Scientist: The target is a DUF1828 domain-containing protein: MINPLNNVFNKLKVNSVKSTYHFEMPDNAKIIIVTPFVDPFGDGITLSMIEKEGAFTVSDDGYTLWNLRTRIINGDNEAKYNRLLAAIGNHNQVNLTSHIGLSKSGGEDEIPQLINTVTQTIIEINTMAYWLNSQ

The starting binder is a nanobody: DVQLQESGGGSVQAGGSLTLSCTASGLIRYIRRTGWYRQAPGKERELIATIGRGGRTDYKDSVQGRFIITRDNTGDNTKSTVTLQMNRLKPEDTAVYYCNTRVAGYYEGTWGQGTRVTVSS

The two are predicted to dock like this:
């Protein structure tokens, strides 16, 4: 009897990430990365990547902070949410950089890790912010 | 990049309806979220309705049940239109209404020029 896990294992080894991620290059300056993930606000998580002098930077183009400031963050609670962003960003080694957003940079060999880490940070920040706001 | 064209503003009596339109052109396949904001005289601009890439909508409590945001991506992949159907209008809905779009790959959002809505008693 054929082991169905063996068949699935062979399929997973080939291109499982490629089948759920989409990559587009709308111009020569950036790659758009459409992840398979959705945040608690119902938005698909999309990243961009730029290259400068051999360093690659993956970011959310400032969307996460903009969205939270639109929905949740105000003058009364800003300090609390800034601490949340800093704590999660520091833990994941993801920066919040002016005019870039939540971002991480590295070499070409690190690009899959950059994508995964920035995506994870976006999910963690949005989930915690969504939960805290619902209390 | 993305360019926005707003239309549909005007004057109406309380209880009436208006439909605002925001037509985006350019890199529309990368739009993440489109929202309607309004600014009443002497007040700060406020977000009142949004629609995301997947179609999920959110409304400010003051317009929930009266305003309906929809997106039409049919046919022409070069344009995307978001509409705001405003029903049972009240004098306090008087404001300049602005469309805003957030686009993947761009840090800055794009704003329309605004369209005036006046609701008389």
């Amino acid at each position: 009897m054929i082991n169905p896990l063996n068949n699935v294992f062979n399929k997973l080894k080939v291109n499982s990430v490629k089948s759920t991620y989409h990559f587009e290059m709308p111009d020569n300056a950036k790659i758009i990365i459409v992840t398979p993930f959705v945040d608690p606000f119902g938005d698909g998580i999309t990243l961009s990547m730029i290259e400068k002098e051999g360093a690659f930077t993956v970011s959310d183009d400032g969307y996460t902070l903009w969205n939270l400031r639109t929905r949740i963050i105000n003058g009364d609670n800003e300090a609390k949410y800034n601490r949340l962003l800093a704590a999660i960003g520091n833990h994941n080694q993801v920066n919040l950089t002016s005019h870039i957003g939540l971002s991480k940079s590295g070499g070409e060999d690190e690009i899959p890790q950059l994508i995964n880490t920035v995506t994870q940070t976006i999910i963690e920040i949005n989930t915690m912010a969504y939960w805290l706001n619902s209390q | 990049d993305v360019q926005l064209q707003e239309s549909g503003g005007g004057s109406v009596q309380a209880g009436g309806s208006l439909t605002l339109s925001c037509t985006a052109s350019g890199l529309i396949r990368y739009i993440r979220r489109t929202g309607w904001y309004r600014q009443a005289p002497g007040k700060e601009r406020e977000l009142i309705a949004t629609i995301g890439r997947g179609g999920r909508t959110d409304y400010k409590d003051s317009v929930q049940g009266r305003f309906i945001i929809t997106r039409d991506n049919t046919g022409d992949n070069t344009k995307s239109t978001v509409t705001l159907q405003m029903n049972r209008l009240k004098p306090e809905d008087t404001a300049v209404y602005y469309c805003n779009t957030r686009v993947a790959g761009y840090y800055e959002g794009t704003w329309g020029q605004g369209t005036r809505v006046t609701v008389s008693s």

Where do they meet, numbering each chain sequentially?

Colleague: Binder R29 and Y30 in CDR1 meet target E24, while binder R32 and R33 pair with target D61 and D43. In CDR2, D58 pairs with target R71. In CDR3, R102 rests against the target's helical Y63 and W66. All structures and outcomes here are computed rather than measured, so real binding may differ.

Scientist: Does R56→W/R102→M weaken the binder's hold?

Colleague: Yes, the predicted hold is reduced. Binder W56 gains a hydrogen bond to target F41's backbone, and binder M102 still touches target Y63 and W66. Losing positive charge near the target's aspartates may outweigh that gain. The starting design remains our baseline.

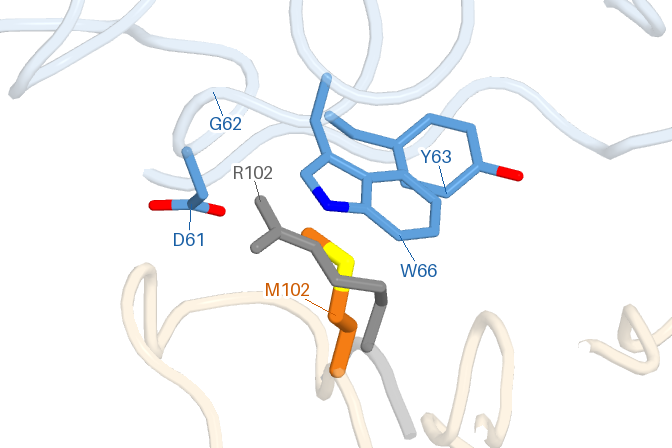
R102→M beside target D61, G62, Y63 and W66, with the old side chain gray, the new orange and target residues blue. These views use one predicted model apiece and draw its polar contacts as dashes; the text goes by what most predictions agree on, which may be fewer bonds.

Scientist: Is binding preserved in the R56→K/G109→D variant?

Colleague: Preserved and improved, the prediction says. Where binder R56 only grazes a target loop, K56 bonds to its P40 backbone and lies against F41 and G42. Binder D109 adds a hydrogen bond to target W66. Either could help, and both enter the baseline.

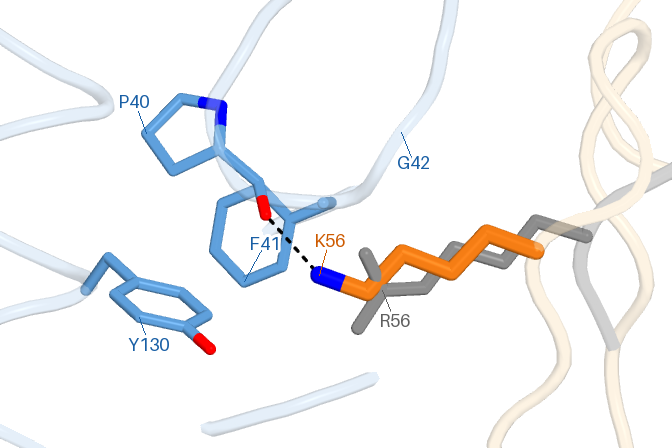
R56→K beside target P40, F41, G42 and Y130.

Scientist: What happens to binding with D58→S/G105→R?

Colleague: It is predicted to fall sharply, with no reliable placement of the binder. Serine cannot keep the salt bridge to target R71, and arginine may disturb the glycine backbone that bonds to target K30 and D61.

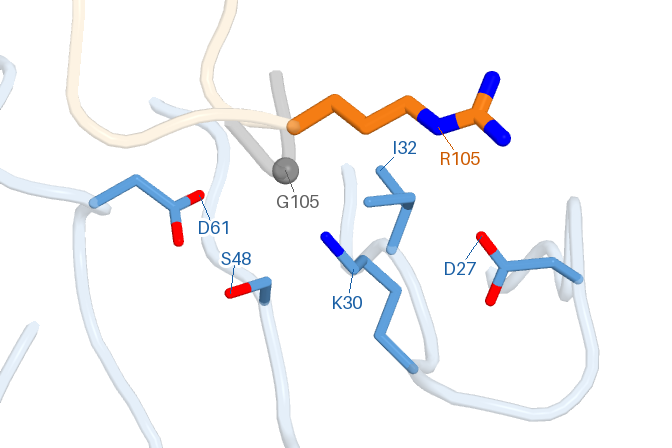
G105→R overlaid on the baseline pose, near target D27, K30 and D61.

Scientist: Does R32→S/D109→I lose or gain affinity against the baseline?

Colleague: It loses much predicted affinity. Binder R32 bonds to the backbone of target G44 and T46, whereas serine only brushes target Y63. Binder I109 still touches target W66, but its hydrocarbon side chain cannot hydrogen-bond.

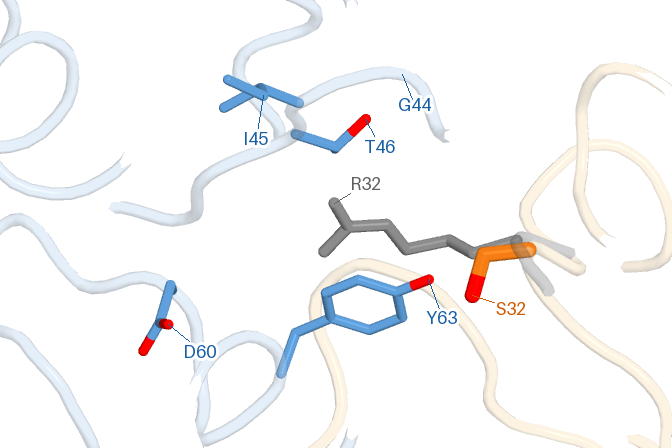
R32→S beside target G44, T46 and Y63.

Scientist: If K56→F/R102→E were the only difference, would binding stay the same?

Colleague: No, modelled binding drops steeply, and the arrangement becomes uncertain. Phenylalanine lacks lysine's donor for target P40. Binder R102 bonds to the backbone of target D61 and G62, an acidic spot that may repel glutamate.

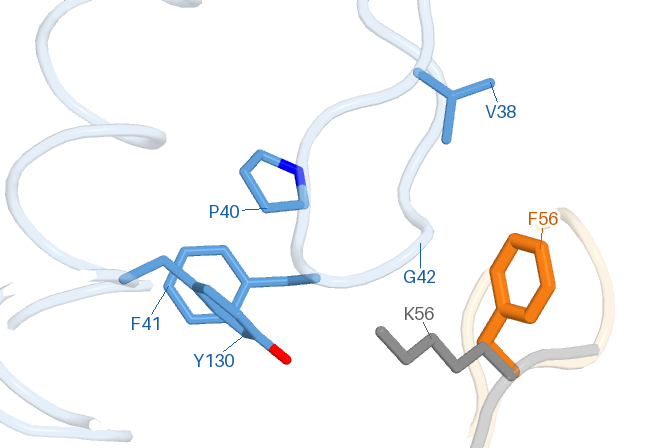
K56→F overlaid on the baseline pose, near target P40, F41 and G42.

Scientist: Would R32→L/Y106→E make the complex more or less stable?

Colleague: Less stable, as modelled. Binder E106 gains a salt bridge to target K30, but L32 trades arginine's hydrogen bonds for contact with target D61. The binder shifts, and its R33 loses bonds to target N67 and T70, possibly outweighing the bridge.

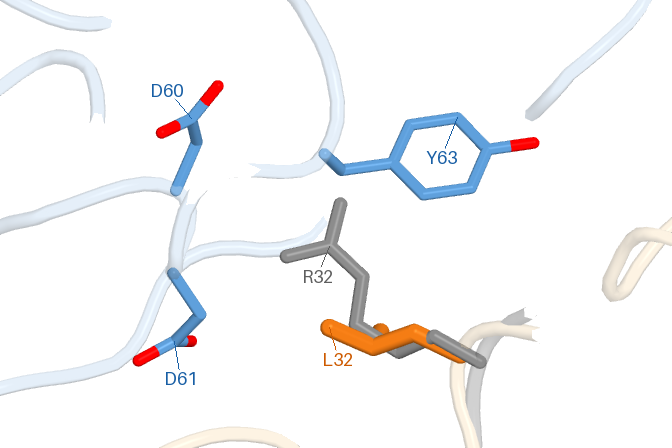
R32→L near target D60, D61 and Y63, with the old binder overlaid on the new pose.

Scientist: Does R32→L/G54→H loosen the hold?

Colleague: No, the predicted hold becomes firmer, and both are kept. Here binder L32 stays against target T46 and Y63, suggesting that nonpolar contact can suffice. Binder H54 finds no lasting partner, and K56 loses its bond to target P40, so the contacts don't explain the gain.

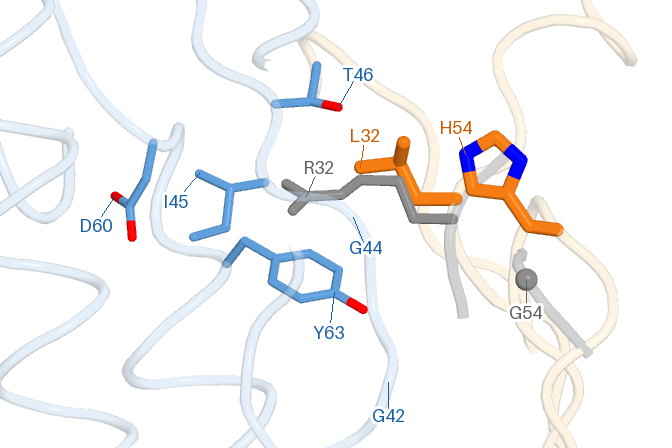
R32→L/G54→H near target G42, T46 and Y63.

Scientist: Does E108→L/D109→W preserve binding?

Colleague: No, predicted binding is greatly reduced. Binder position 108 hardly engages the target either way. Binder W109 touches target W66 without aspartate's hydrogen bond, and binder R33 loses its bonds to target N67 and T70. Bulk seems a poor substitute for these polar links.

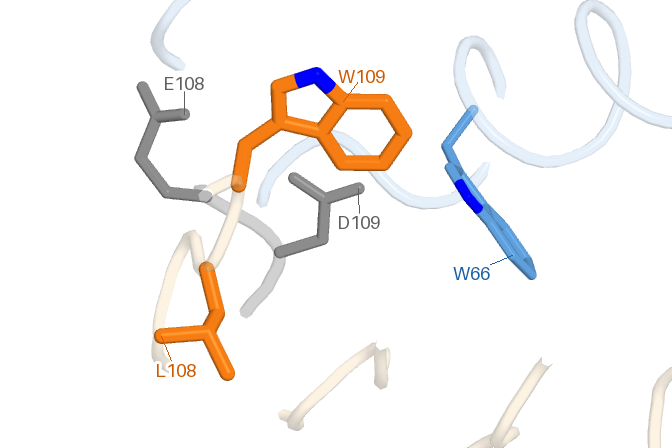
E108→L/D109→W with target W66, the old binder overlaid on the new pose.

Scientist: What does L32→F/R102→V do to binding?

Colleague: It is expected to go far down, and no dependable complex emerges. Phenylalanine may crowd leucine's place beside target T46 and Y63, while valine lacks arginine's reach and its donors for target D61's backbone.

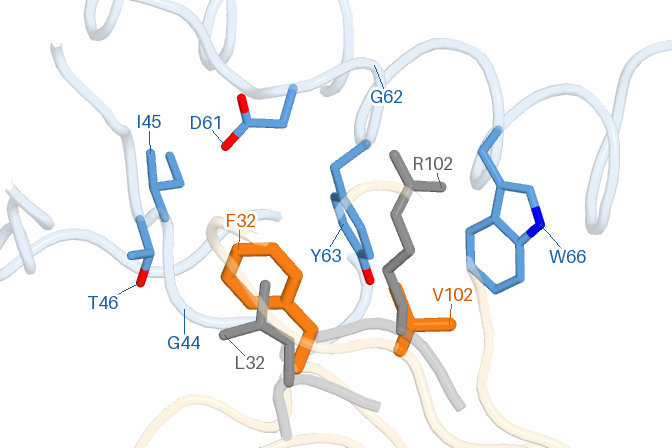
L32→F/R102→V near target T46, D61, Y63 and W66.

Scientist: Is affinity lost or gained with G52→S/R53→S/Y106→S/Y107→R?

Colleague: Predicted affinity is gained, making this the baseline. Binder positions 52 and 53, previously marginal, now hydrogen-bond along target G42, D43 and G44, and binder H54 settles against target V38. Binder R107 gives up tyrosine's bond to target H99 for a salt bridge with target D61, while S106 stays peripheral. Better loop fit and charge pairing could both contribute.

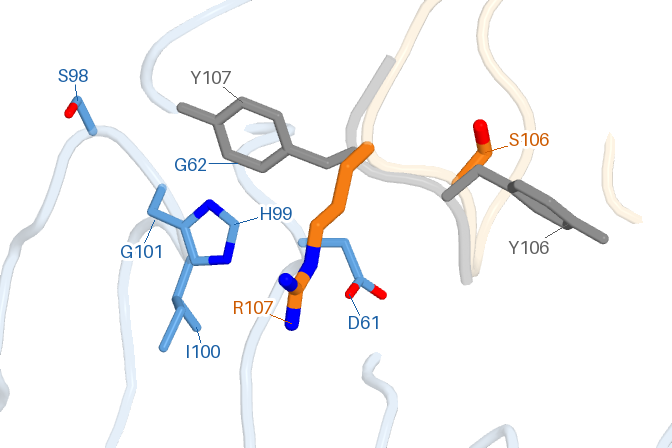
Y106→S/Y107→R near target D61, H99 and I100.

Scientist: Would binding be unchanged with R33→E/H54→Q/R102→Y/R107→N?

Colleague: No, computed binding decreases greatly, leaving the new contacts uncertain. The binder loses arginines that bond to target N67, T70 and D61, and adds an acid, which probably suits this aspartate-rich surface poorly.

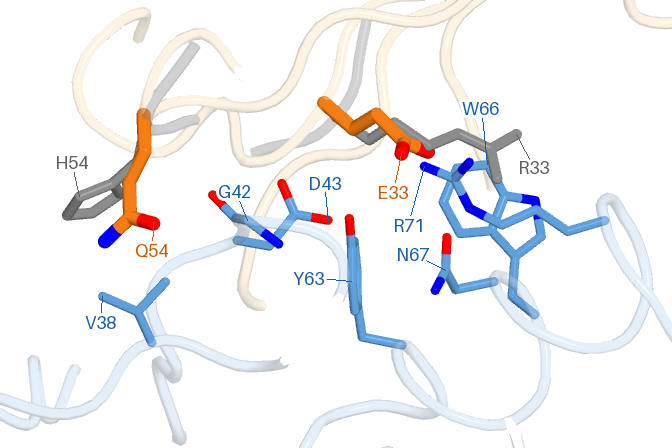
R33→E/H54→Q overlaid on the baseline pose, near target V38, D43, W66 and N67.

Scientist: Is the complex more or less stable with L32→Y/T50→S/S53→N/N100→G?

Colleague: Much less stable, by prediction. Binder Y32 adds a bond to target T46, and N53 keeps serine's bonds. However, binder S50 loses threonine's bond to target R71, G100 loses a faint touch on target W66, and binder R33 and R102 lose contacts with target Y63. A looser hold on the helix may be responsible.

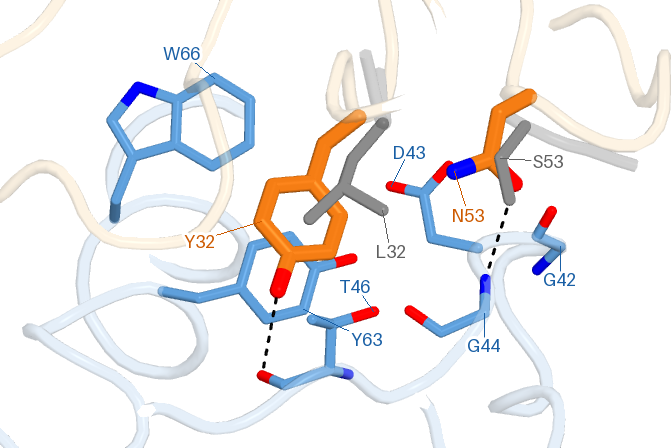
L32→Y/S53→N near target D43, G44, T46 and Y63.

Scientist: Does S53→E/N100→K/G105→P/D109→G reduce the hold?

Colleague: Yes, the predicted hold is far weaker, with no trustworthy placement. Glutamate may repel target D43, proline constrains a backbone that bonds to target K30, and glycine removes the side chain meeting target W66. The lysine's role is unclear.

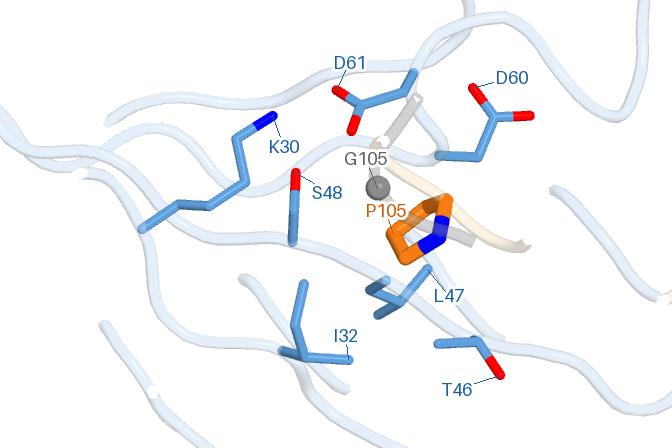
G105→P near target K30, I32 and D61.

Scientist: Is binding maintained with H54→G/D109→G?

Colleague: No, modelled binding is reduced. Binder G54 keeps the backbone bond to target G42 but loses contact with target V38, and binder G109 no longer reaches target W66. At least one of the removed side chains appears useful.

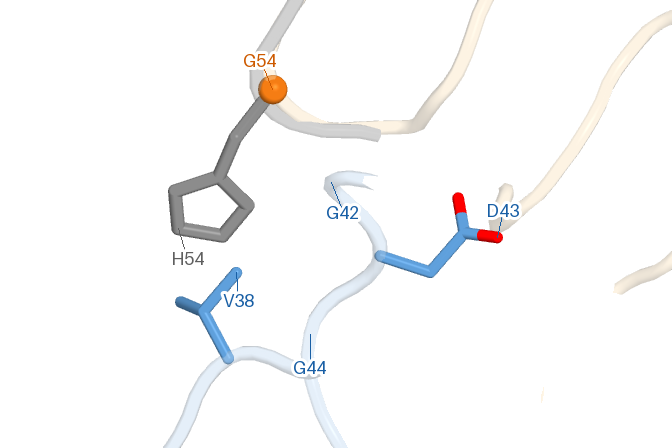
H54→G beside target V38, G42, D43 and G44.

Scientist: How does binding respond to R33→I/S53→L/R102→W/S106→Y?

Colleague: It is predicted to go down substantially. Binder I33 and W102 still cover target Y63 and W66, but without the arginines' hydrogen bonds. Binder L53 lets go of target D43 and G44, and Y106 remains marginal. Hydrophobic contact alone seems insufficient.

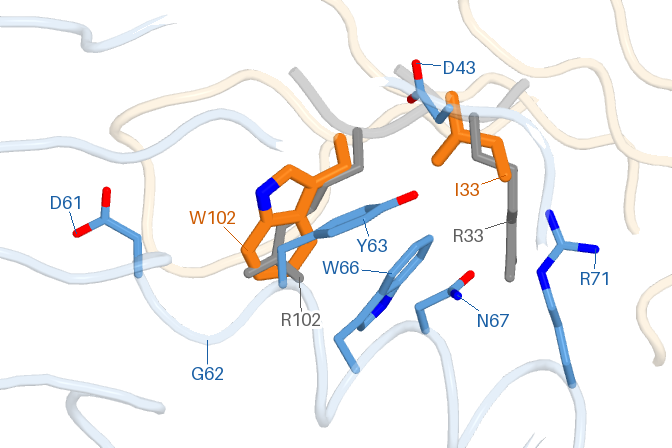
R33→I/R102→W near target D61, Y63, W66 and N67.

Scientist: Does R33→K/G105→R gain or lose affinity?

Colleague: It loses heavily in the prediction. Binder K33 keeps the bond to target N67 and pairs with target D43, but drops the bonds to target Y63 and T70. Binder R105 adds a salt bridge to target D27, while binder S53 loses its bond to target D43. These mixed changes don't readily explain so large a loss.

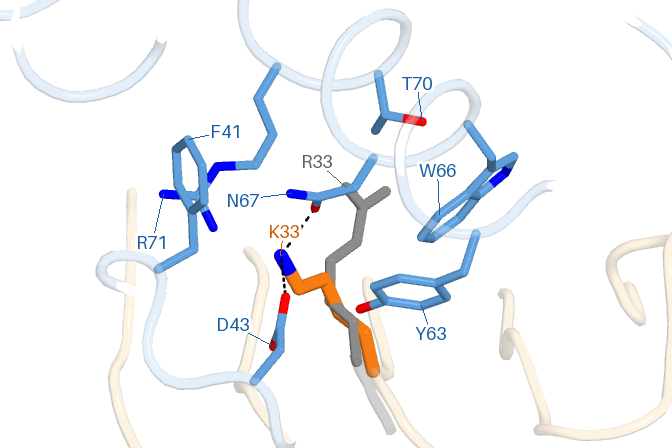
R33→K near target D43, Y63, N67 and T70.

Scientist: With only L32→Y/K56→W/R107→M/D109→Y changed, would binding remain the same?

Colleague: No, expected binding decreases sharply. Binder Y32 gains a bond to target T46, but W56 loses lysine's bonds to target P40 and Y130. Binder M107 forfeits the bridge to target D61, and Y109 the bond to target W66. All still touch the target, so lost polar pairing is a plausible cause.

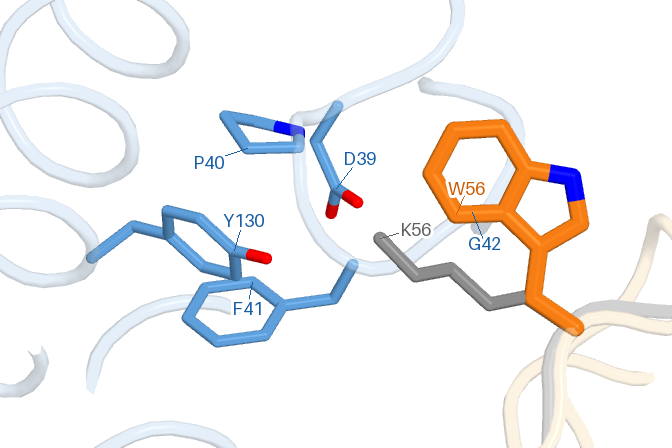
K56→W beside target P40, F41, G42 and Y130.

Scientist: Would R33→K/A104→L leave the complex more or less stable?

Colleague: Far less stable, as computed, with no credible arrangement. Lysine may not reproduce arginine's simultaneous bonds to target N67 and T70, and leucine may be too large for alanine's place against target T46.

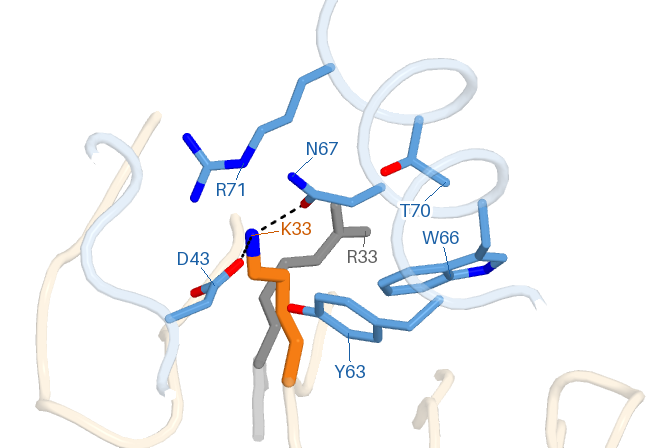
R33→K near target W66, N67, T70 and R71.

Scientist: Which design comes out best overall?

Colleague: The one carrying R32→L/G52→S/R53→S/G54→H/R56→K/Y106→S/Y107→R/G109→D, predicted to bind far better than the start: DVQLQESGGGSVQAGGSLTLSCTASGLIRYILRTGWYRQAPGKERELIATISSHGKTDYKDSVQGRFIITRDNTGDNTKSTVTLQMNRLKPEDTAVYYCNTRVAGSREDTWGQGTRVTVSS

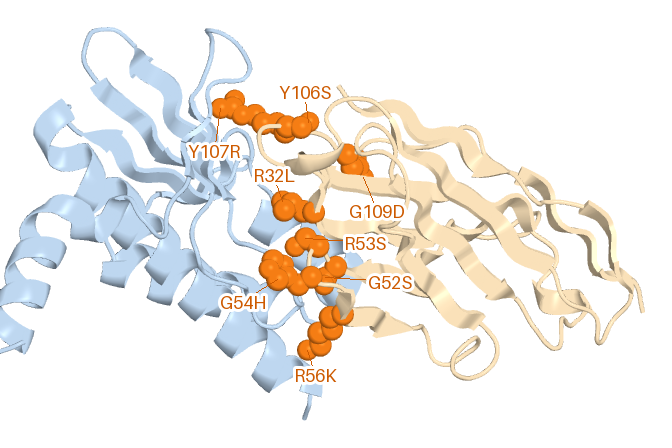
The final complex, with the target pale blue, the binder pale orange and side chains that differ from the start as orange spheres.

Scientist: What does this target want from a binder?

Colleague: The predictions favor side chains that combine close contact with hydrogen bonding. Around target Y63 and W66, that means binder R33, R102 and D109, alongside nonpolar L32. Along the target loop from V38 to G44, they favor small polar residues at binder 52 and 53, with H54 and K56. Binder R29, D58 and R107 supply opposite charges to target E24, R71 and D61, supported by binder Y30 and T50.

They disfavor variants that replace binder R33, R102 or D109, enlarge A104 or G105, or put aromatic rings at 32 or 56. Because the replacements always come in groups, each position's preference remains an inference.